# Reshaping a nanobody against a TusA sulfurtransferase

The target was a bacterial protein of the TusA family, a group of small sulfur carriers.

Target sequence: MTGKTAFDREVDCYGLWCPMPIVKASEEMTRMEAGSVLKIISTDSAAEEDFRAWSRKTGNAFLECTRDGELLEIYIRKGA

Starting nanobody (118 residues): EVQLVESGGGLVQPGGSLRLSCTASGMISNIFSMGWYRQAPGNQRELAATIYHYGFAIYADSVKGRFTISRDKNTVYLQMNSLKPEDTAVYYCHLDLRISASYLDEYWGQGTQVTVSS

Co-folded model of the target and the binder:
């Protein structure tokens, strides 16, 4: 899939390191409705695994992570 | 190897308090997060609270304002105040260890029963 995943909100975590991507995503999720999709832009190589773990903890669905060099685009659907 | 030792569960009346603790022992070097999940009979296990190594904490909506998670080195605590019958569950300690940038290994405690009933 070539980056055609739809999303409802985006958080830009370019150049940010742990903990900031998780903190920003958690904050944004409080403003989202269940079923909505958050796109996270990150350059942290650990972000994919961190967000997979975060999704399991919070009951959100990890949909996709795409990579372009150091750039990660992570898509997560908010659960109920 | 890695072991999680839980304590603090028990029977309390509605409105009471309990403090859970869980200590990780063994080959513990890079704790990513520690926390507590709970499972009531007939329900799926759900997150109650978790705290990341950098101090950011996440709480289930059902416990916000009543539960407080904290961590001191390899020990995580859950202070549970204003307990309700709905908080009755087995509480499981959970640990994510950072093995590498792309790999977290998870561990679970055996569970401790919390019962809120009059």
């Amino acid at each position: 899939m070539t980056g055609k995943t739809a999303f409802d909100r985006e958080v830009d975590c370019y150049g940010l390191w742990c903990p900031m991507p998780i903190v920003k995503a958690s904050e944004e999720m409080t403003r989202m409705e269940a079923g909505s999709v958050l796109k996270i832009i990150s350059t942290d190589s650990a972000a994919e695994e961190d967000f997979r773990a975060w999704s399991r903890k919070t009951g959100n669905a990890f949909l996709e992570c795409t990579r372009d060099g150091e750039l990660l685009e992570i898509y997560i659907r908010k659960g109920a | 190897e890695v072991q999680l030792v839980e304590s603090g569960g028990g029977l309390v009346q509605p409105g009471g308090s309990l403090r859970l603790s869980c200590t990780a022992s063994g080959m513990i070097s890079n704790i990513f997060s520690m926390g507590w999940y709970r499972q009531a009979p007939g329900n799926q296990r759900e997150l109650a609270a978790t705290i990341y190594h950098y101090g950011f904490a996440i709480y289930a909506d059902s416990v916000k304002g009543r539960f407080t998670i904290s961590r001191d080195k390899n020990t995580v605590y859950l202070q549970m105040n204003s307990l309700k019958p709905e908080d009755t569950a087995v509480y499981y300690c959970h640990l994510d260890l950072r093995i590498s940038a792309s790999y977290l290994d998870e561990y679970w405690g055996q569970g401790t029963q919390v019962t809120v009933s009059s």

The site on the target spanned helical residues, including hydrophobic Ile22 and Val23 and charged Glu49, Asp50 and Lys57, along with loop residues Cys18, Pro19 and Ser45. Numbering runs sequentially along each chain rather than following an antibody scheme.

All structures and outcomes here were computed, and none was measured. In each round, a script mutated the running best, and the variant was compared with that parent.

## The CDR3 loop and the CDR2 face

Round 1 checked S102N in silico, and it looked like a wash. The binder's Ser102, in CDR3, only grazed the target's Glu49, and asparagine merely brushed Glu49 and Ser45. Swapping small polar residues at the rim apparently mattered little, and the starting design stayed.

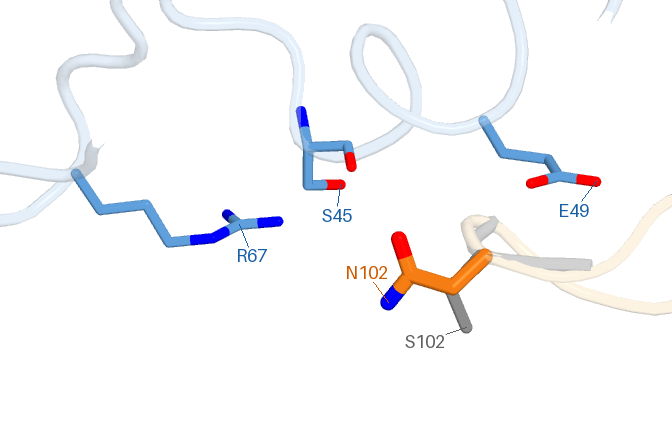
S102N near the target's Ser45, Glu49 and Arg67, with the old side chain gray, the new one orange and target residues blue. Only one of the repeated predictions is pictured each time, with dashes for its possible hydrogen bonds; the text follows the consensus of the predictions, so the two can differ.

Bearing F56L+L104R in round 2, the binder was predicted to bind less strongly. Its CDR2 Phe56 had covered the target's Ile22, Val23 and Ser26, while its CDR3 Leu104 lay against the target's Glu49 and made a backbone hydrogen bond to it. The variant could not be placed reliably, and either mutation could have been responsible.

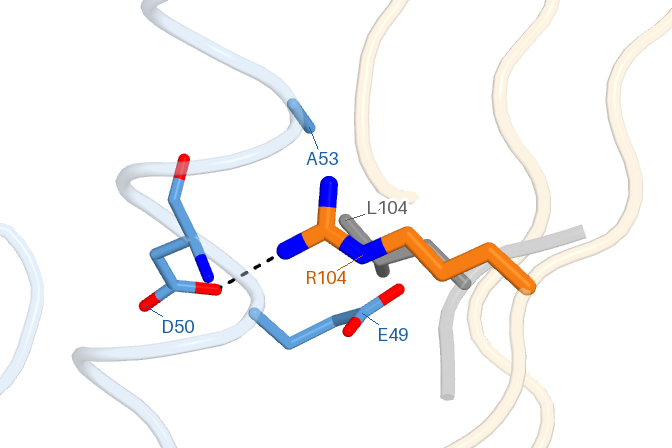
L104R beside the target's Glu49, Asp50 and Ala53.

Round 3's mutant, T50I, was classed as affinity-reducing by the prediction. The binder's Thr50, in CDR2, had rested against the target's Lys57. Isoleucine is larger and lacks a hydroxyl, which may suit a charged neighbor poorly, but no dependable pose emerged to show this.

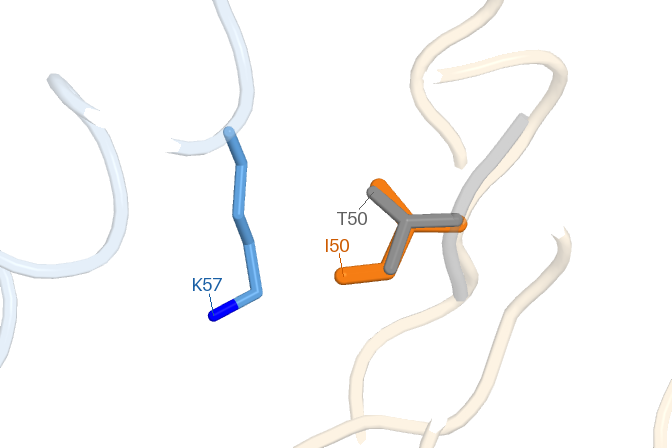
T50I next to the target's Lys57.

Round 4 tried Y52Q+Y54M, which looked like a downgrade in silico. In CDR2, Tyr52 had contacted the target's Ile22 and Lys57, and Tyr54 the target's Cys18 and Pro19. Both rings went at once and the binding mode became uncertain, so their effects could not be separated.

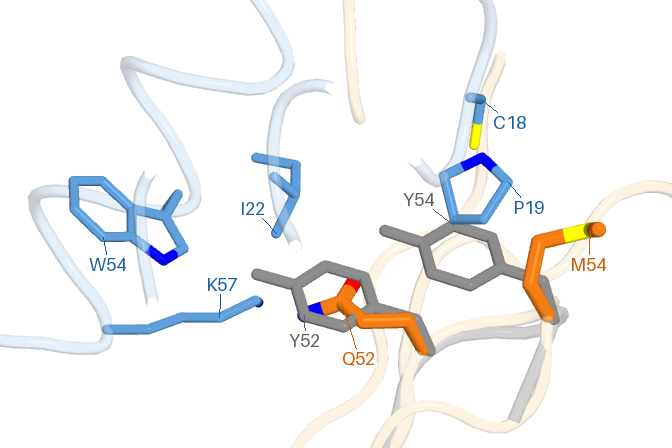
Y52Q+Y54M laid onto the earlier pose, with the target's Cys18, Pro19, Ile22 and Lys57.

With I58S in round 5, the nanobody was expected to bind more weakly, and the starting design remained the running best. Its Ile58, in CDR2, had leaned on the target's Thr58. Serine offers far less nonpolar surface, a plausible cause, although the variant had no trustworthy pose.

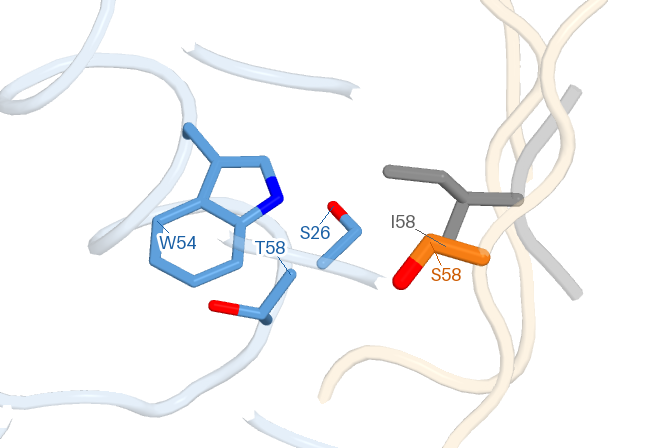
I58S near the target's Ser26, Trp54 and Thr58.

## The CDR2 turn and CDR1

In round 6, Y54G was classed as strongly affinity-enhancing in the model and became the running best. Glycine gave up the binder tyrosine's contacts with the target's Cys18 and Pro19. Meanwhile the binder's Phe32, in CDR1, gained contact with the target's Cys18 and Ile22. Removing the ring may have let the loops settle closer, or glycine's flexible backbone may have eased the turn.

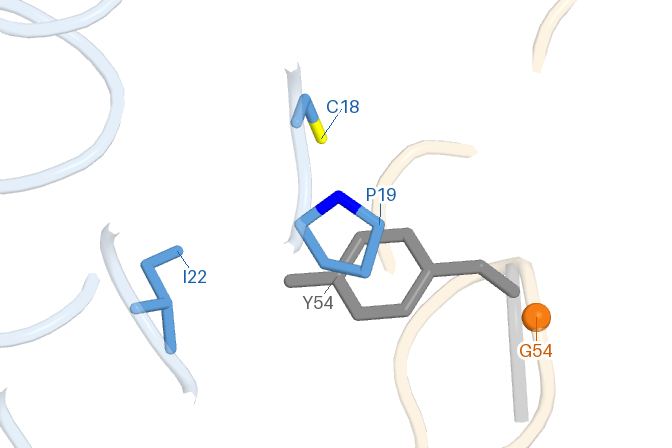
Y54G beside the target's Cys18, Pro19 and Ile22.

Round 7 checked F32H+H53S, a predicted upgrade that was carried forward. The binder's Phe32 had touched the target's Cys18, Ile22 and Asp50, whereas histidine hydrogen-bonded to Asp50. In CDR2, His53 had lain against the target's Cys18 and hydrogen-bonded to its backbone, but serine only skimmed the target's Pro19. A polar ring may suit the aspartate better, though neither mutation was tested alone.

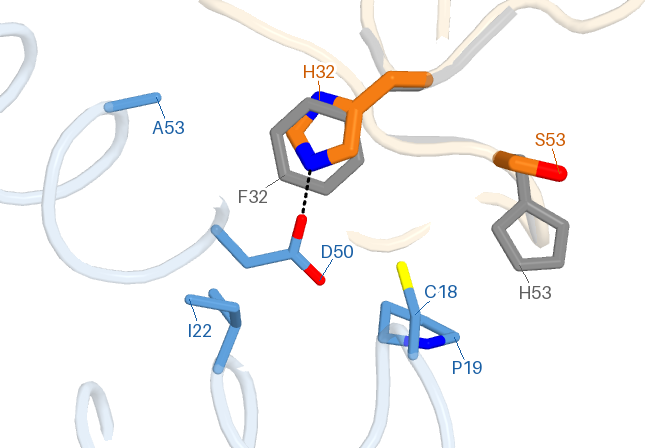
F32H+H53S with the target's Cys18, Pro19, Ile22 and Asp50.

Carrying G55S in round 8, the binder was predicted to bind more strongly, and this became the running best. Neither glycine nor serine kept a lasting target contact from this CDR2 position. The binder's His32 traded its hydrogen bond to the target's Asp50 for simple packing. The contacts did not explain the gain.

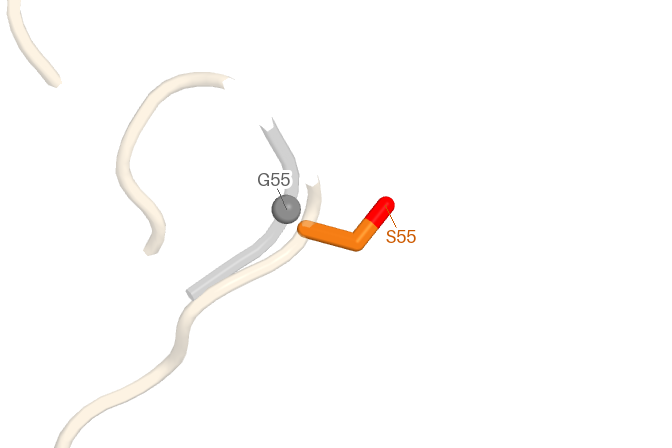
G55S, with no target residue close enough to be drawn.

## Around the target's Ala46, Glu49 and Lys57

Round 9's T50A+L104S fell into the strongly affinity-reducing class, as modelled. The binder's Thr50 had met the target's Lys57, and its Leu104 the target's Glu49. Shortening both probably removed packing against the carbon stems of those charged side chains, but the pose was unresolved and the blame could not be divided.

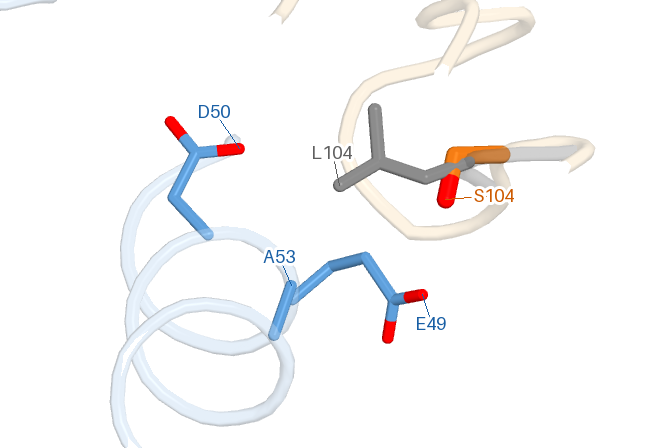
L104S laid onto the earlier pose, near the target's Glu49, Asp50 and Ala53.

Round 10 put A101K+L104Y through the computation, and it looked like a large downgrade. In CDR3, Ala101 had nestled against the target's Ser45 and Ala46, with Leu104 on the target's Glu49. Both replacements were bulkier, so crowding was possible, but there was no reliable placement to inspect.

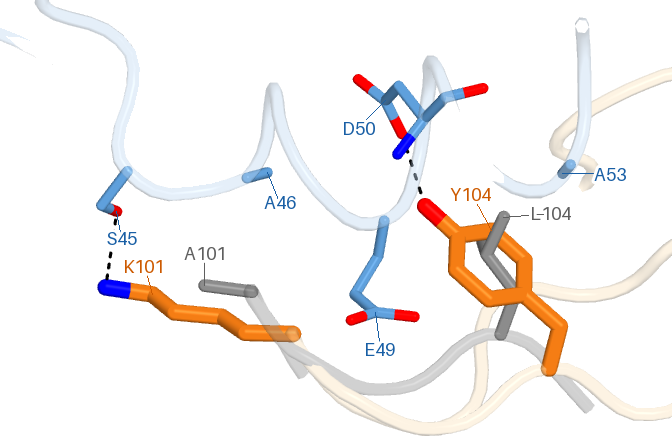
A101K+L104Y by the target's Ser45, Ala46 and Glu49.

With A101V in round 11, predicted binding was about unchanged, and the running best stood. Valine kept the binder alanine's contact with the target's Ala46 but lost the one with Ser45. This spot seemed to tolerate a slightly larger nonpolar group without rewarding it.

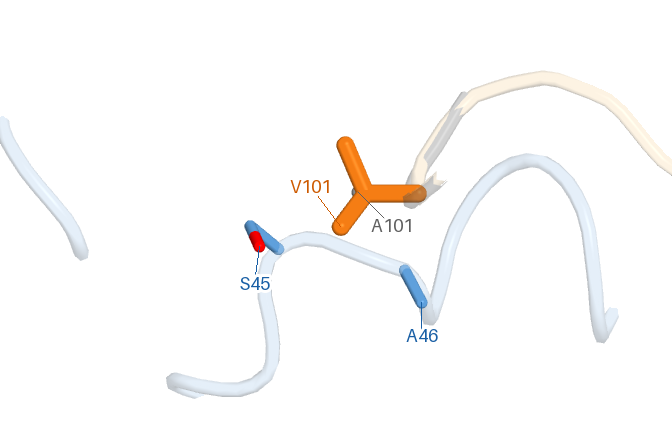
A101V against the target's Ser45 and Ala46.

## The hydrophobic patch and the acidic side

Round 12's mutant, F56L+S102Y, was computed to be strongly affinity-reducing. Like the binder's Phe56, leucine reached the target's Ile22 and Val23, but it touched Pro19 instead of Ser26. The binder's Tyr102, like the serine before it, stayed peripheral, skimming the target's Ser45, Glu49 and Arg67. Losing the broad phenyl ring was a plausible cause, though this pair did not isolate it.

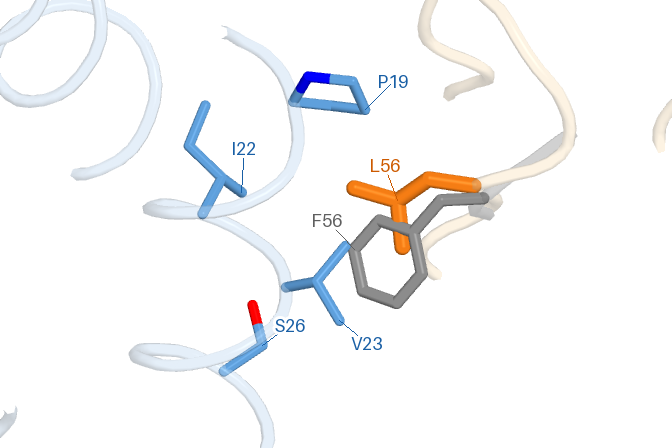
F56L over the target's Pro19, Ile22, Val23 and Ser26.

Round 13 checked R98E in silico, and it came out as a major downgrade. The binder's Arg98, in CDR3, had formed a salt bridge with the target's Asp50. Glutamate found no stable partner and was probably repelled by this acidic surface. A regained hydrogen bond from the binder's His32 to that aspartate did not compensate.

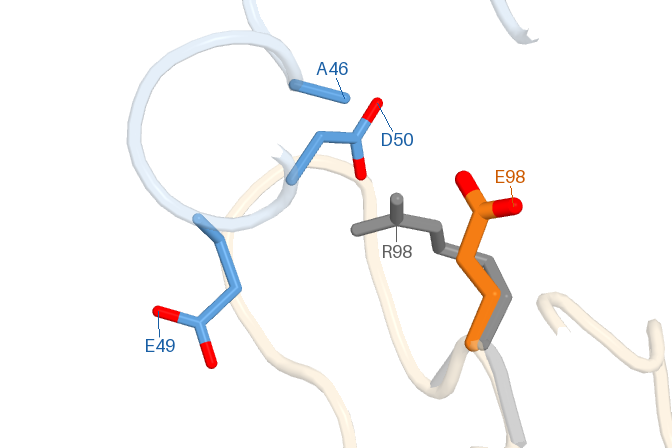
R98E near the target's Ala46, Glu49 and Asp50.

Bearing H32Y+Y103R in round 14, the binder was expected to bind far less strongly. Its Tyr32 kept the histidine's contact with the target's Asp50 and added Cys18, while its Phe56 lost the target's Ser26. At CDR3 position 103, arginine only grazed the target's Glu49, as tyrosine had, and formed no salt bridge. These small shifts did not clearly account for the drop.

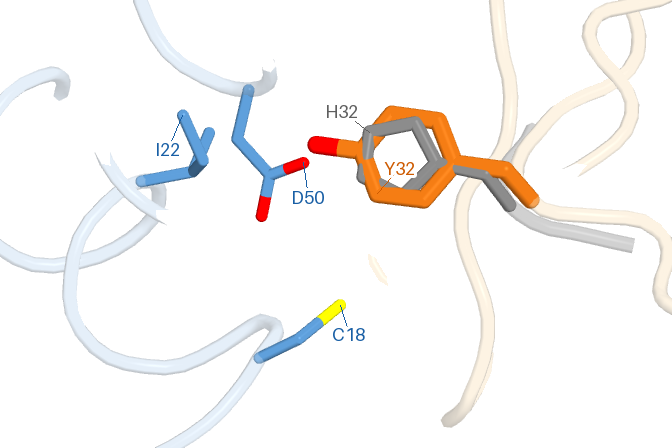
H32Y beside the target's Cys18, Ile22 and Asp50.

## The target's Lys57 and Ile22

In round 15, D96N was classed as sharply affinity-reducing by the model. The binder's Asp96, in CDR3, had made a salt bridge with the target's Lys57, and the variant could not be positioned with confidence. Asparagine has nearly the same shape without the charge, suggesting that the charge was what counted.

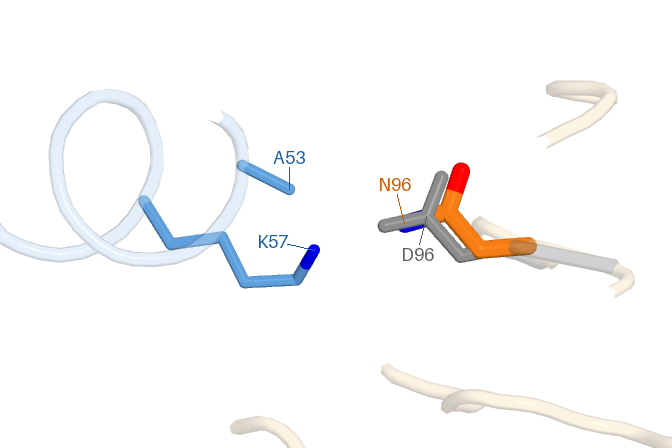
D96N laid onto the earlier pose, near the target's Ala53 and Lys57.

Round 16 tested F56N, which looked like a large downgrade in silico. Asparagine touched the target's Pro19 and Val23, losing the binder phenylalanine's hold on Ile22 and Ser26. Nearby, the binder's Thr50 left the target's Lys57, and its Ile58 moved from the target's Thr58 to Ser26. A small polar amide apparently could not cover this hydrophobic patch.

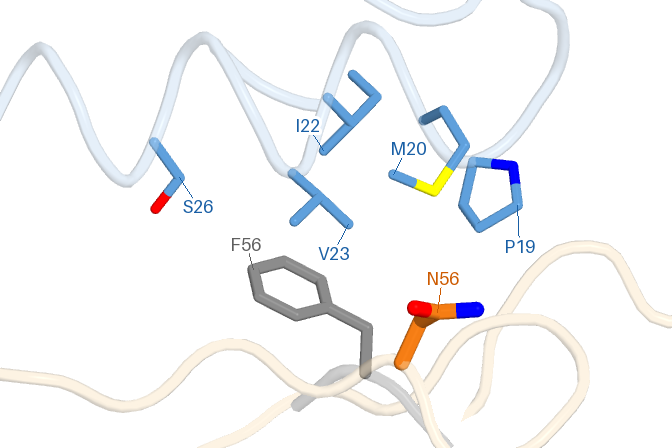
F56N by the target's Pro19, Ile22, Val23 and Ser26.

With S33E+F56S in round 17, predicted binding was much weaker. In CDR1, Ser33 had only brushed the target's Lys57, whereas glutamate formed a salt bridge with it. But the binder's Ser56 hardly reached the target's Pro19 and Val23, and its Leu47 and Thr50 came away from the target's Lys57. The resemblance to F56N pointed toward the missing ring, leaving the new salt bridge's value unknown.

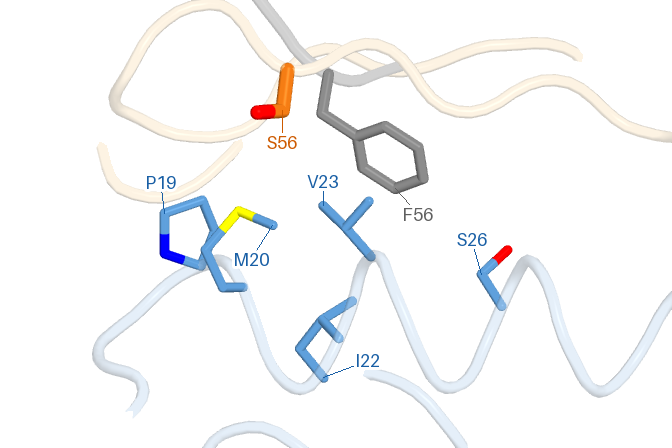
F56S near the target's Pro19, Ile22, Val23 and Ser26.

Round 18's H94Y was predicted to be affinity-reducing and was not kept. The binder's His94, at the base of CDR3, had made only glancing contact with the target's Lys57, while tyrosine pressed against it. The larger ring may have crowded an already well-surrounded lysine, though the contacts did not establish that.

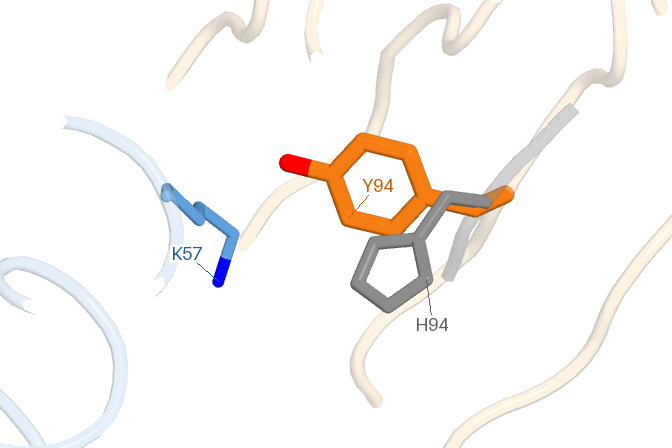
H94Y next to the target's Lys57.

## What this target wants from a binder

The best design overall came from round 8 and carried F32H+H53S+Y54G+G55S. It was predicted to be far better than the start, with moderate confidence in its interface.

Final sequence: EVQLVESGGGLVQPGGSLRLSCTASGMISNIHSMGWYRQAPGNQRELAATIYSGSFAIYADSVKGRFTISRDKNTVYLQMNSLKPEDTAVYYCHLDLRISASYLDEYWGQGTQVTVSS

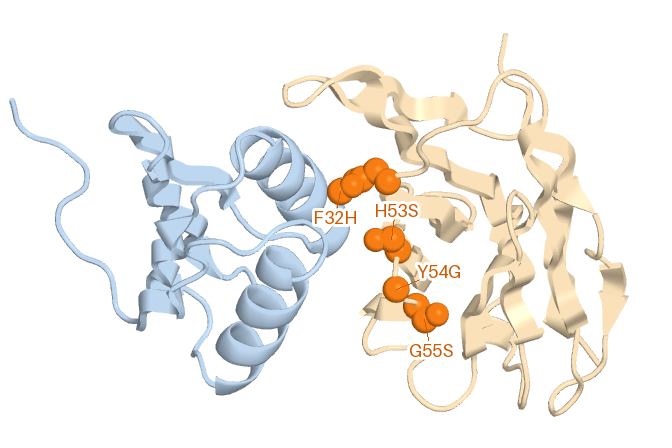
The final complex, with the target pale blue, the binder pale orange and side chains that differ from the start as orange spheres.

The predictions favored complementary charges: the binder's Asp96 facing the target's Lys57, and its Arg98 facing the target's Asp50. They also favored a large hydrophobic ring, the binder's Phe56, over the target's Ile22, Val23 and Ser26.

Around these anchors, the preferred binder had Thr50 and framework Leu47 against the target's Lys57, Ile58 against Thr58, and a small nonpolar residue at position 101 against Ala46. Its Tyr52 on the target's Ile22, Leu104 on Glu49 and His32 on Asp50 completed the interface, although those positions were only mutated in pairs.

In the binder's CDR2 turn, the predictions favored small residues, most clearly Gly54, even at the cost of direct contacts. They argued against neutralizing Asp96, reversing the charge of Arg98, making position 56 or 58 small and polar, or putting isoleucine at 50 or tyrosine at 94.